# Shaping a minibinder against a putative antidote protein

The target is a putative addiction module antidote protein from Piscirickettsiaceae, and the sequence used may represent one domain of it. The binding site comprises its extended N-terminal segment, neighbouring helices and an acidic loop.

Target sequence: MKTKPYNPFDHLLNRDEISEYLTAAIEDDDPTVFITALGHVIRHKGVAATAKESGLNRESLYKFISGKTKPQWNTVSKLTHSMGVKLTASM

Starting binder: SKEDELLEAQKELVDAVLDPNASVKEIVKKAKRVMKAQAKVLGVDFEAEEEEAETDAGALVSLDRARRKFIAAAGGKGMYLSEELLALLQ

Here is the predicted structure of the unmutated complex.
């Protein structure tokens, strides 16, 4: 029997919960949780579409998705802005 | 058998993914069961948390943590499904 890798996020983000997911991810104590969540959203939206909307090159996006690098804030800022993600502060 | 348990868990996950009424929390629960069953087939230690997620968004965060922990325990290998089951999801 042949098997293939399966990433369940490929089907879960089709349920219109991206905003709530990103909110829960940024509230986590581990800062890598938000970065990983953005990576899943990029895979969901498509690398080519994300590059066009954000102005980031494809190589930067693939590095981001890989989880092997720590992204610069500039990269995170461009991604969140292009996705319409509004970050607010409250004290 | 371990293989039979894994196949059953995989079928349950696929059925939930295909069910438009299944919640994200239900699908996450079944995905964790697949990872637990796959860990038994692979002979590796893996504990999936009994999740207390109150929301679907929290369940997604919990799934990401479980998946990362599973991949680390399984030597870099993620979840898998049979090609037959994957064909149902396309």
């Amino acid at each position: 029997m042949k098997t293939k890798p399966y990433n369940p996020f490929d089907h879960l983000l089709n349920r219109d919960e991206i905003s709530e997911y990103l909110t829960a991810a940024i509230e986590d104590d581990d800062p890598t949780v938000f970065i990983t969540a953005l990576g899943h959203v990029i895979r969901h939206k498509g690398v080519a579409a994300t590059a066009k909307e954000s102005g980031l090159n494809r190589e930067s996006l693939y590095k981001f998705i890989s989880g092997k690098t720590k992204p610069q804030w500039n990269t995170v800022s461009k991604l969140t802005h292009s996705m319409g993600v509004k970050l607010t502060a409250s004290m | 058998s371990k293989e039979d348990e894994l196949l059953e868990a995989q079928k349950e996950l696929v059925d939930a993914v295909l069910d438009p009424n299944a919640s994200v929390k239900e699908i996450v629960k079944k995905a964790k069961r697949v990872m637990k069953a796959q860990a038994k087939v692979l002979g590796v230690d893996f504990e999936a948390e009994e999740e207390e997620a109150e929301t679907d968004a929290g369940a997604l965060v919990s799934l990401d943590r479980a998946r990362r922990k599973f991949i680390a325990a399984a030597g870099g290998k993620g979840m898998y499904l049979s090609e037959e089951l994957l064909a149902l999801l396309q």

The binder has 90 residues. Its third helix lies across the target's helices, while its short strand pairs with the target's N-terminal segment. Every structure here, and every verdict on binding, comes from computation rather than measurement. Each variant is made from the best design so far, the incumbent, and compared with it. All substitutions are in the binder.

## Helix 3 and the flanking contacts

The Leu63Trp, Tyr80Ser double mutant should bind less avidly than the incumbent, which is the starting design. Leu63, in helix 3, rests against target Pro8 and Phe9, and Tyr80, in the strand, against target Thr3. The variant cannot be placed reliably on the target. Tryptophan may be too bulky, or serine may give up useful surface; the pair does not separate these possibilities.

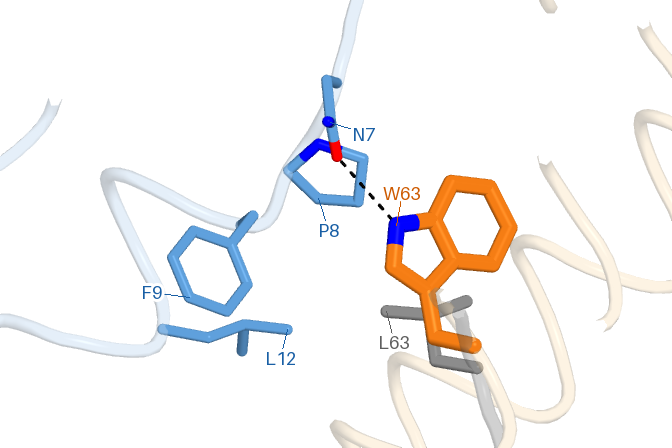
Leu63Trp beside target Pro8, Phe9 and Leu12, with the old side chain gray, the new one orange and target residues blue. The close-ups each come from a single predicted structure, whose polar contacts are dashed; the text follows the consensus of the predictions, so the two can differ.

When Arg65Glu and Leu89Met are introduced, the predicted complex is weaker, and its geometry is uncertain. Arg65, in helix 3, forms a salt bridge with target Asp28, while Leu89, in helix 4, lies against target Tyr6 and His11. Placing a negative charge near an acidic loop is a plausible cause, although the methionine may contribute.

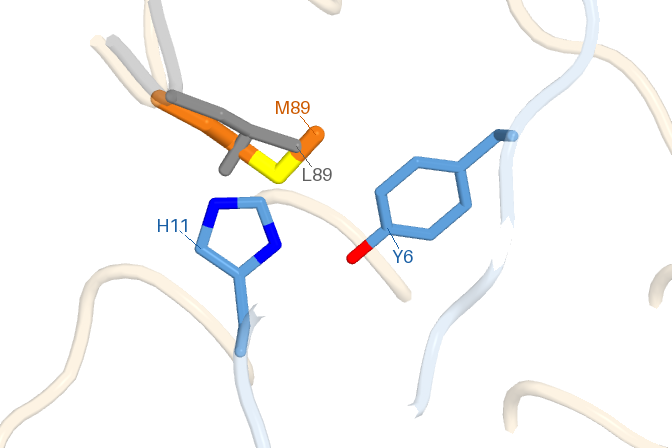
Leu89Met near target Tyr6 and His11, with the variant overlaid on the earlier design's pose.

Computed affinity after Ala22Ile and Ala57Met stands below that of the incumbent. The backbone of loop residue Ala22 hydrogen-bonds to target Arg15, and Ala57, in helix 3, sits against target Glu20. Both side chains grow, and no dependable binding mode emerges. Crowding is possible, but cannot be assigned to either position.

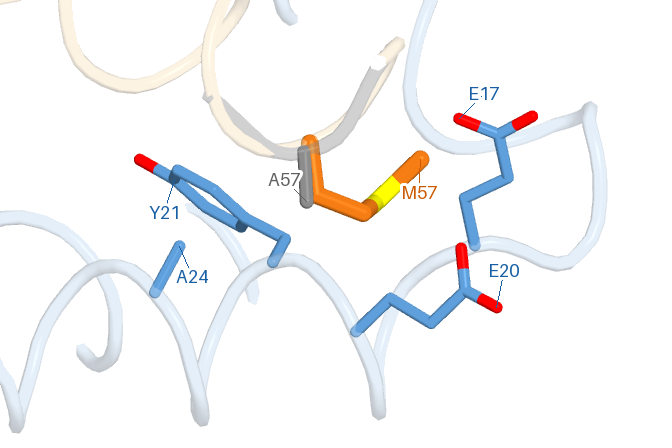
Ala57Met near target Glu17, Glu20, Tyr21 and Ala24, with the variant overlaid on the earlier design's pose.

## Helix 4, position 57 and the strand

Leu86Ile, in helix 4, gives a predicted affinity that is conserved. Isoleucine meets target Lys4 and Tyr6 just as leucine does, suggesting that either branching pattern can cover this surface. Binder Arg68 gains a salt bridge to target Asp30, and binder Glu83 reaches target Thr3, without evident benefit. Leu86 stays.

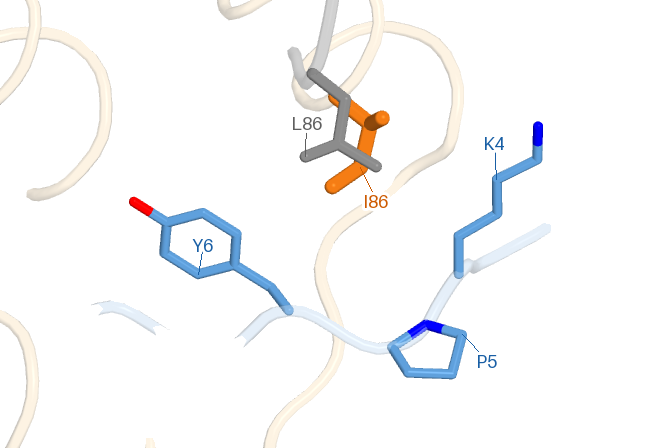
Leu86Ile beside target Lys4, Pro5 and Tyr6.

The next variant carries Glu84Gln, also in helix 4, and is expected to bind about as strongly as the incumbent. Glutamate only grazes target Met1, and glutamine has no persistent partner. A charge so peripheral apparently matters little, and the substitution is not kept.

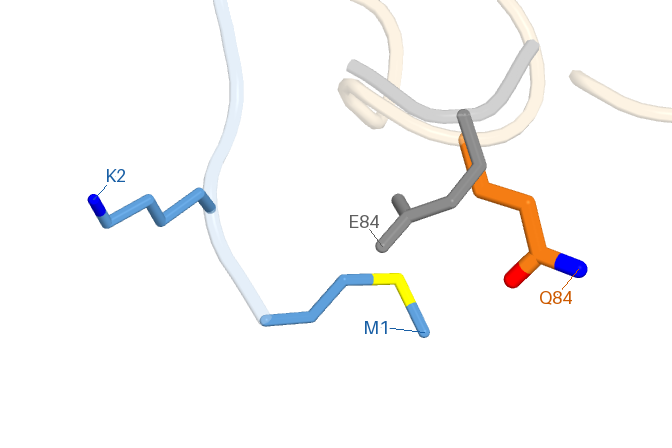
Glu84Gln near target Met1 and Lys2.

With Ala57Arg, the modelled complex seems more loosely bound. Alanine's contact with target Glu20 might suggest an opportunity for a salt bridge, yet the arginine variant has no well-defined pose. Taken with the earlier methionine variant, this suggests that position 57 lacks room for a long side chain, even one of complementary charge.

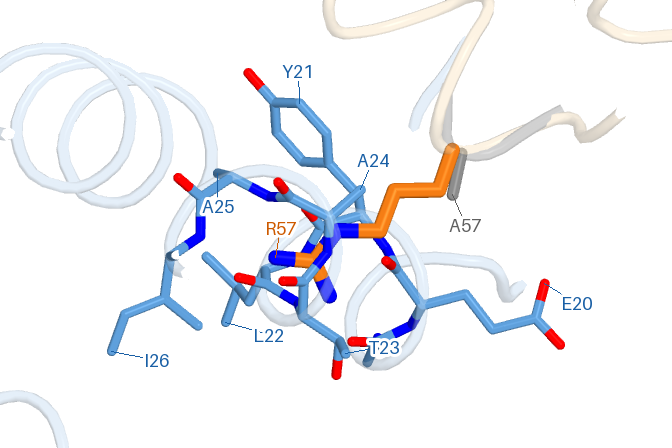
Ala57Arg near target Glu20, Tyr21 and Ala24, with the variant overlaid on the earlier design's pose.

The Tyr80Leu mutant should bind much as the incumbent does. This strand position trades contact with target Thr3 for target Pro5. Elsewhere, binder Arg68 pairs with target Asp30, while binder Arg67 and Met79 leave target Pro8. An aromatic ring thus seems dispensable here, but leucine offers no advantage and Tyr80 remains.

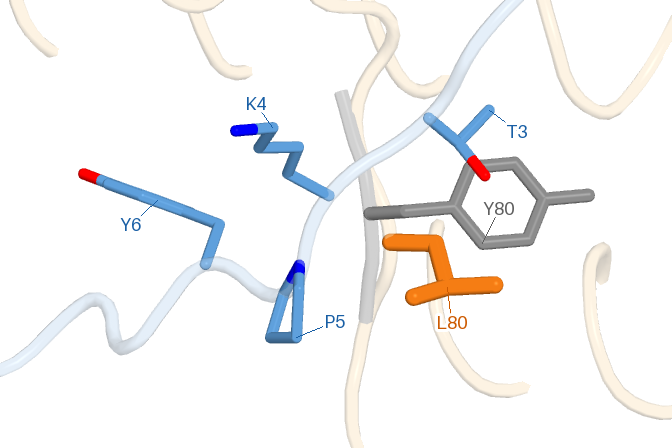
Tyr80Leu alongside target Thr3, Lys4, Pro5 and Tyr6.

## Helix 2, its preceding loop and the acidic patch

When Val28Ile is introduced in helix 2, the predicted complex is essentially no tighter or weaker. The added carbon turns a marginal contact with target Leu12 into a full one, but binder Val24 loses its own contact with that leucine, so the two may cancel. The bridge from binder Arg68 to target Asp30 appears again. Val28 stays.

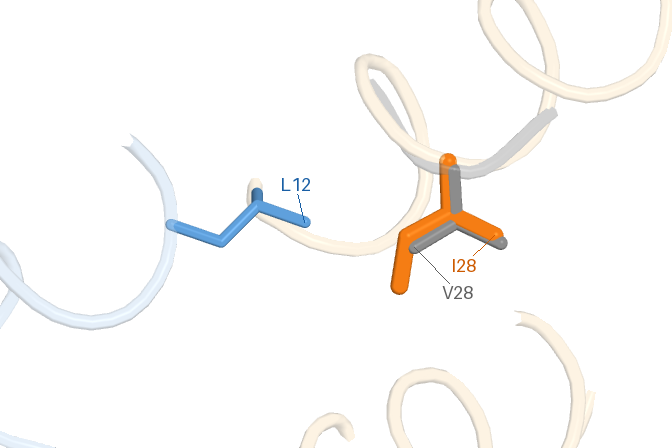
Val28Ile beside target Leu12.

Computed affinity after Ala22Phe stands above that of the incumbent. The contacts do not explain this: the loop residue loses its backbone hydrogen bond to target Arg15, and phenylalanine finds no steady partner on the target. The only addition is binder Arg67 against target Asn7. An effect on the loop's own conformation is conceivable. This variant becomes the incumbent.

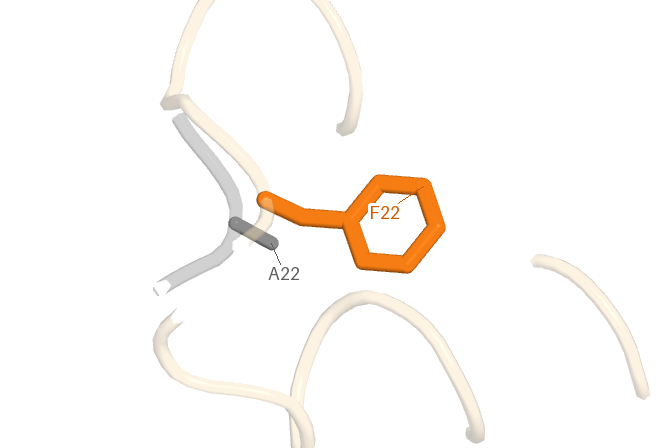
Ala22Phe, with no target residue close enough to be drawn.

Arg65Leu, in helix 3, gives a predicted affinity that is compromised. Leucine cannot replace arginine's salt bridge to target Asp28, and the model no longer settles on a trustworthy arrangement. This single substitution, like the earlier variant containing glutamate, points to a preference for positive charge opposite the acidic loop.

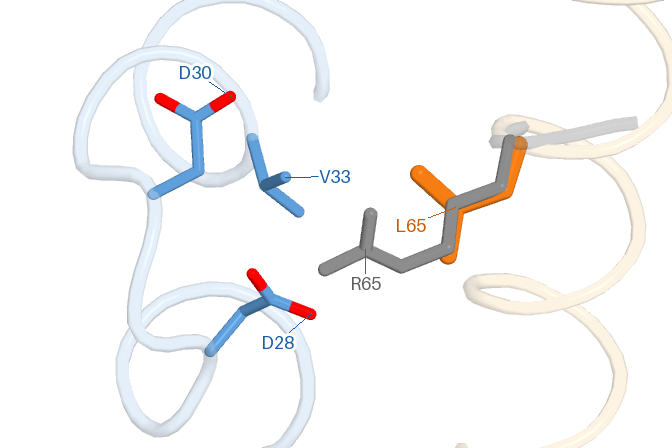
Arg65Leu near target Asp28, Asp30 and Val33.

## The strand, the loops and the hydrophobic face

Another variant carries Ser82Thr and is expected to bind about as strongly as the incumbent. Both of these small hydroxyl-bearing residues lie against target Met1 at the end of the strand. The extra methyl group finds no new partner, and serine is retained.

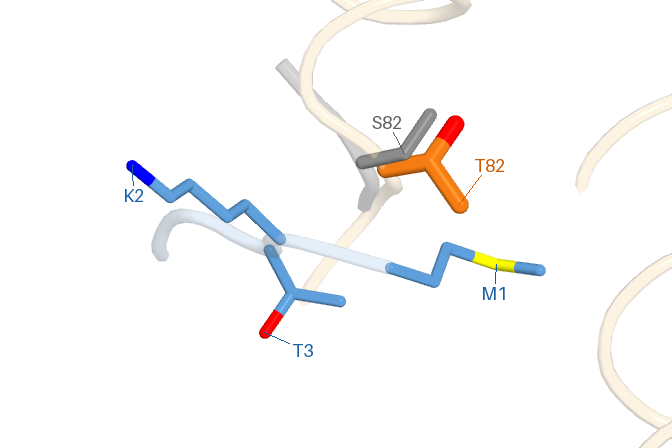
Ser82Thr near target Met1, Lys2 and Thr3.

With Leu81Tyr, the modelled complex seems far more loosely bound. Leu81 pairs its backbone with target Lys4 and sets its side chain against target Tyr6, whereas the tyrosine variant cannot be positioned with confidence. A large, rigid ring may not fit where the two strands must stay close enough to hydrogen-bond.

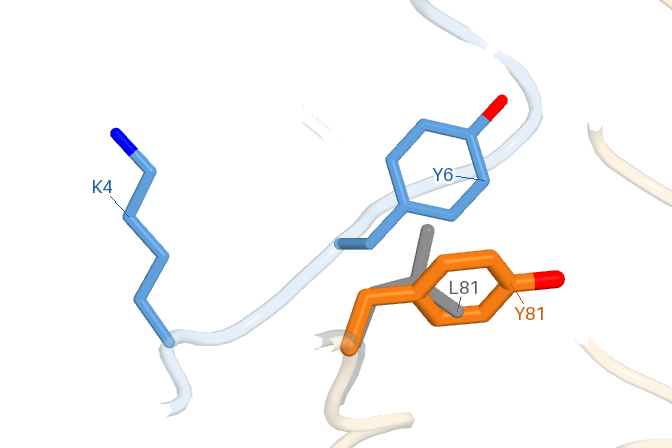
Leu81Tyr beside target Lys4 and Tyr6.

The Phe22Ala, Ala53Pro double mutant should bind less avidly than the incumbent. Alanine restores the backbone hydrogen bond from position 22 to target Arg15, while loop position 53 has no lasting target contact as either residue. The result agrees with the earlier preference for Phe22, although proline's constraint on the backbone could also contribute. Phe22 and Ala53 remain.

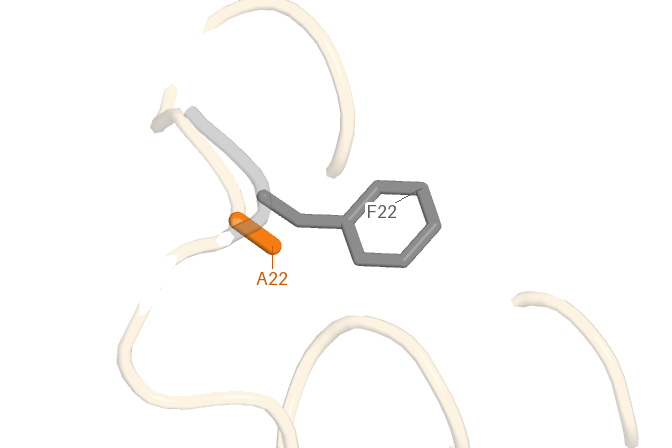
Phe22Ala, with no target residue near enough to appear.

When Leu60Met is introduced in helix 3, the predicted complex is about as tight as before. Methionine keeps leucine's contacts with target Phe9, Leu12 and Tyr21 and extends to target Leu13 and Asp16. Target Arg15 gains hydrogen bonds to the backbone of binder Ala16 and Asp19, and contact with binder Ile27. Binder Asp56 moves away from the like-charged target Glu17, and binder Arg67 leaves target Asn7. A longer list of contacts need not mean a better design, and Leu60 stays.

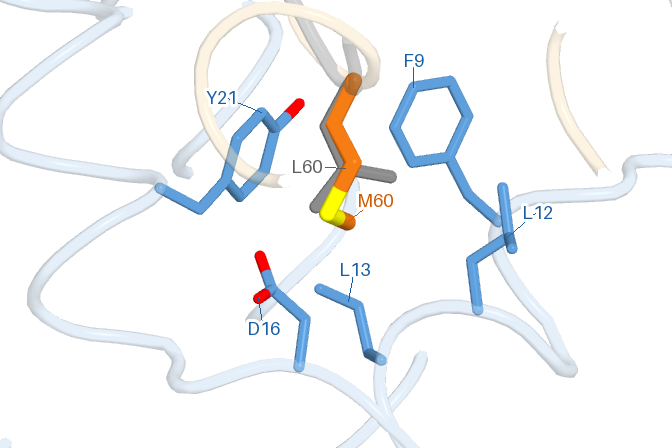
Leu60Met among target Phe9, Leu12, Leu13, Asp16 and Tyr21.

Computed affinity after Leu81Ala stands far below that of the incumbent, and no reliable pose is found. Alanine can in principle make the same backbone hydrogen bond to target Lys4, but offers little surface to target Tyr6. Since both enlarging and shrinking this residue are costly, the strand pairing probably depends on a closely fitting side chain.

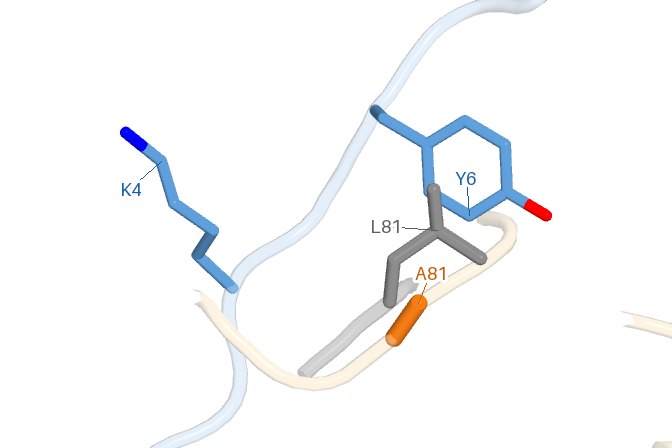
Leu81Ala beside target Lys4 and Tyr6.

## Position 64 and the periphery

Together, Asp64Gln and Met79Ile give a predicted affinity that is greatly improved. In helix 3, Asp64 touches target Phe9 and Thr36 and hydrogen-bonds to target His40. Glutamine keeps the first two contacts, adds target Val33, and hydrogen-bonds instead to target Tyr21 and the Val33 backbone. Unlike a charged carboxylate, an amide can donate to a backbone carbonyl and is less costly to bury.

In the loop before the strand, Ile79 preserves methionine's backbone pairing and side-chain contact with target Tyr6, but loses target Pro8. Binder Leu13 now meets target Tyr6, and the backbone of binder Ala16 and Asp19 bonds to target Arg15. The amide is an attractive explanation, but neither substitution is tested alone. Both enter the new incumbent.

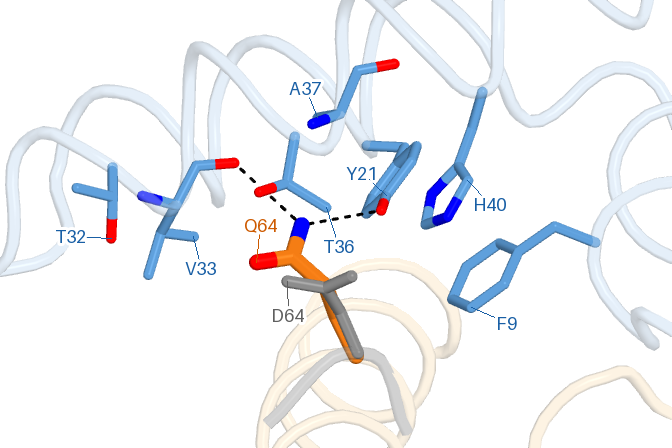
Asp64Gln among target Phe9, Tyr21, Val33, Thr36 and His40.

A further variant carries Pro20Leu and is expected to bind about as strongly as the incumbent. Either loop residue merely brushes target Arg15, and binder Ile27 loses contact with that arginine. Proline's rigidity seems inessential, but leucine brings no gain and is not adopted.

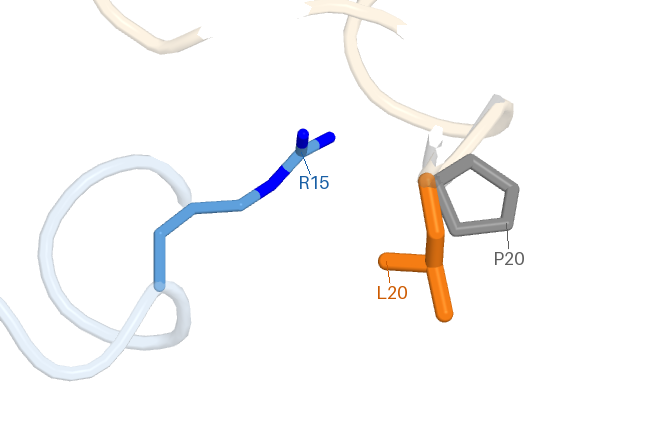
Pro20Leu near target Arg15.

With Ser82Asp, the modelled complex seems about as tightly bound as before. Serine's contact with target Met1 gives way to glancing contacts with target Met1, Lys2 and Thr3, while binder Ile79 reaches target Pro8. The carboxylate forms no salt bridge to the nearby lysine. As with threonine, the position appears tolerant, and Ser82 stays.

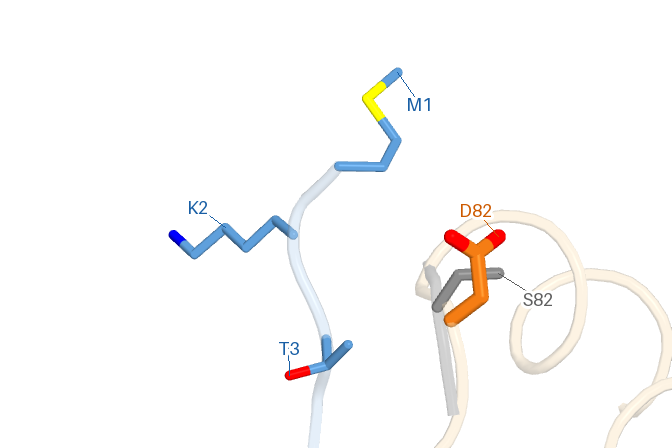
Ser82Asp near target Met1, Lys2 and Thr3.

The Gln64Asn mutant should bind more avidly than the incumbent. Asparagine gives up target Phe9 but retains the hydrogen bonds to target Tyr21 and the Val33 backbone, along with contact with Val33 and Thr36. Binder Arg65 now reaches target Val33, and binder Arg68 target Thr36. The shorter amide may let helix 3 settle closer while immobilizing fewer rotatable bonds. It is carried forward.

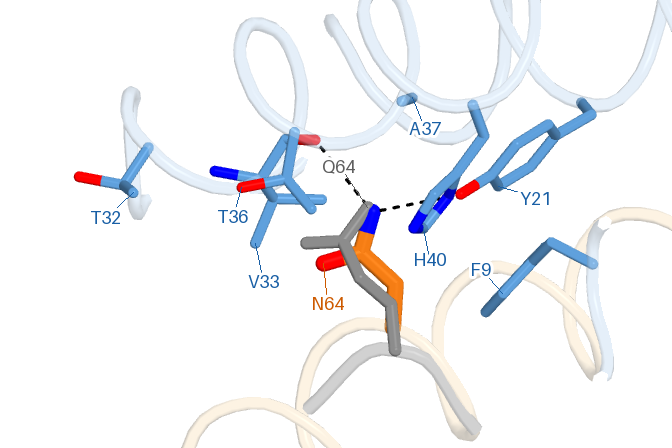
Gln64Asn among target Phe9, Tyr21, Val33 and Thr36.

## What this target wants

The best design overall carries Ala22Phe, Asp64Asn and Met79Ile, and its predicted binding is far better than that of the starting design.

Final binder: SKEDELLEAQKELVDAVLDPNFSVKEIVKKAKRVMKAQAKVLGVDFEAEEEEAETDAGALVSLNRARRKFIAAAGGKGIYLSEELLALLQ

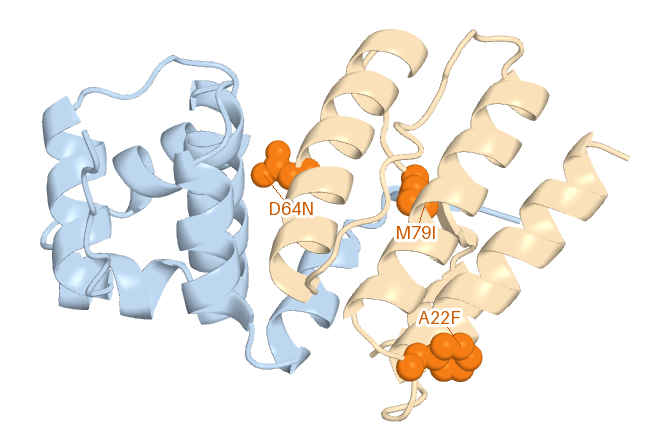
The final complex, with the target pale blue, the binder pale orange and side chains that differ from the start as orange spheres.

The predictions favor a binder whose backbone at positions 79, 81 and 83 pairs with target Tyr6, Lys4 and Lys2. Leucine suits position 81, and aliphatic residues at binder positions 13, 79, 86 and 89 help it cover target Tyr6.

Along helix 3, the models favor hydrophobic side chains at 60, 61 and 63, collectively facing target Phe9, Leu12 and Tyr21, and a small residue at 57. Position 64 is best served by a short neutral amide bonding to target Tyr21 and the Val33 backbone. Positive charge suits the acidic loop: in the final model, binder Arg65 bridges to target Asp28 and Asp29, and binder Arg68 to target Asp30. Phenylalanine is preferred at 22, where the backbone again bonds to target Arg15, although the reason for the preference is unclear.

The predictions argue against long side chains at 57, losing the positive charge at 65, and much larger or smaller residues at 81. Positions 20, 28, 82 and 84 tolerate the substitutions tried but gain nothing from them.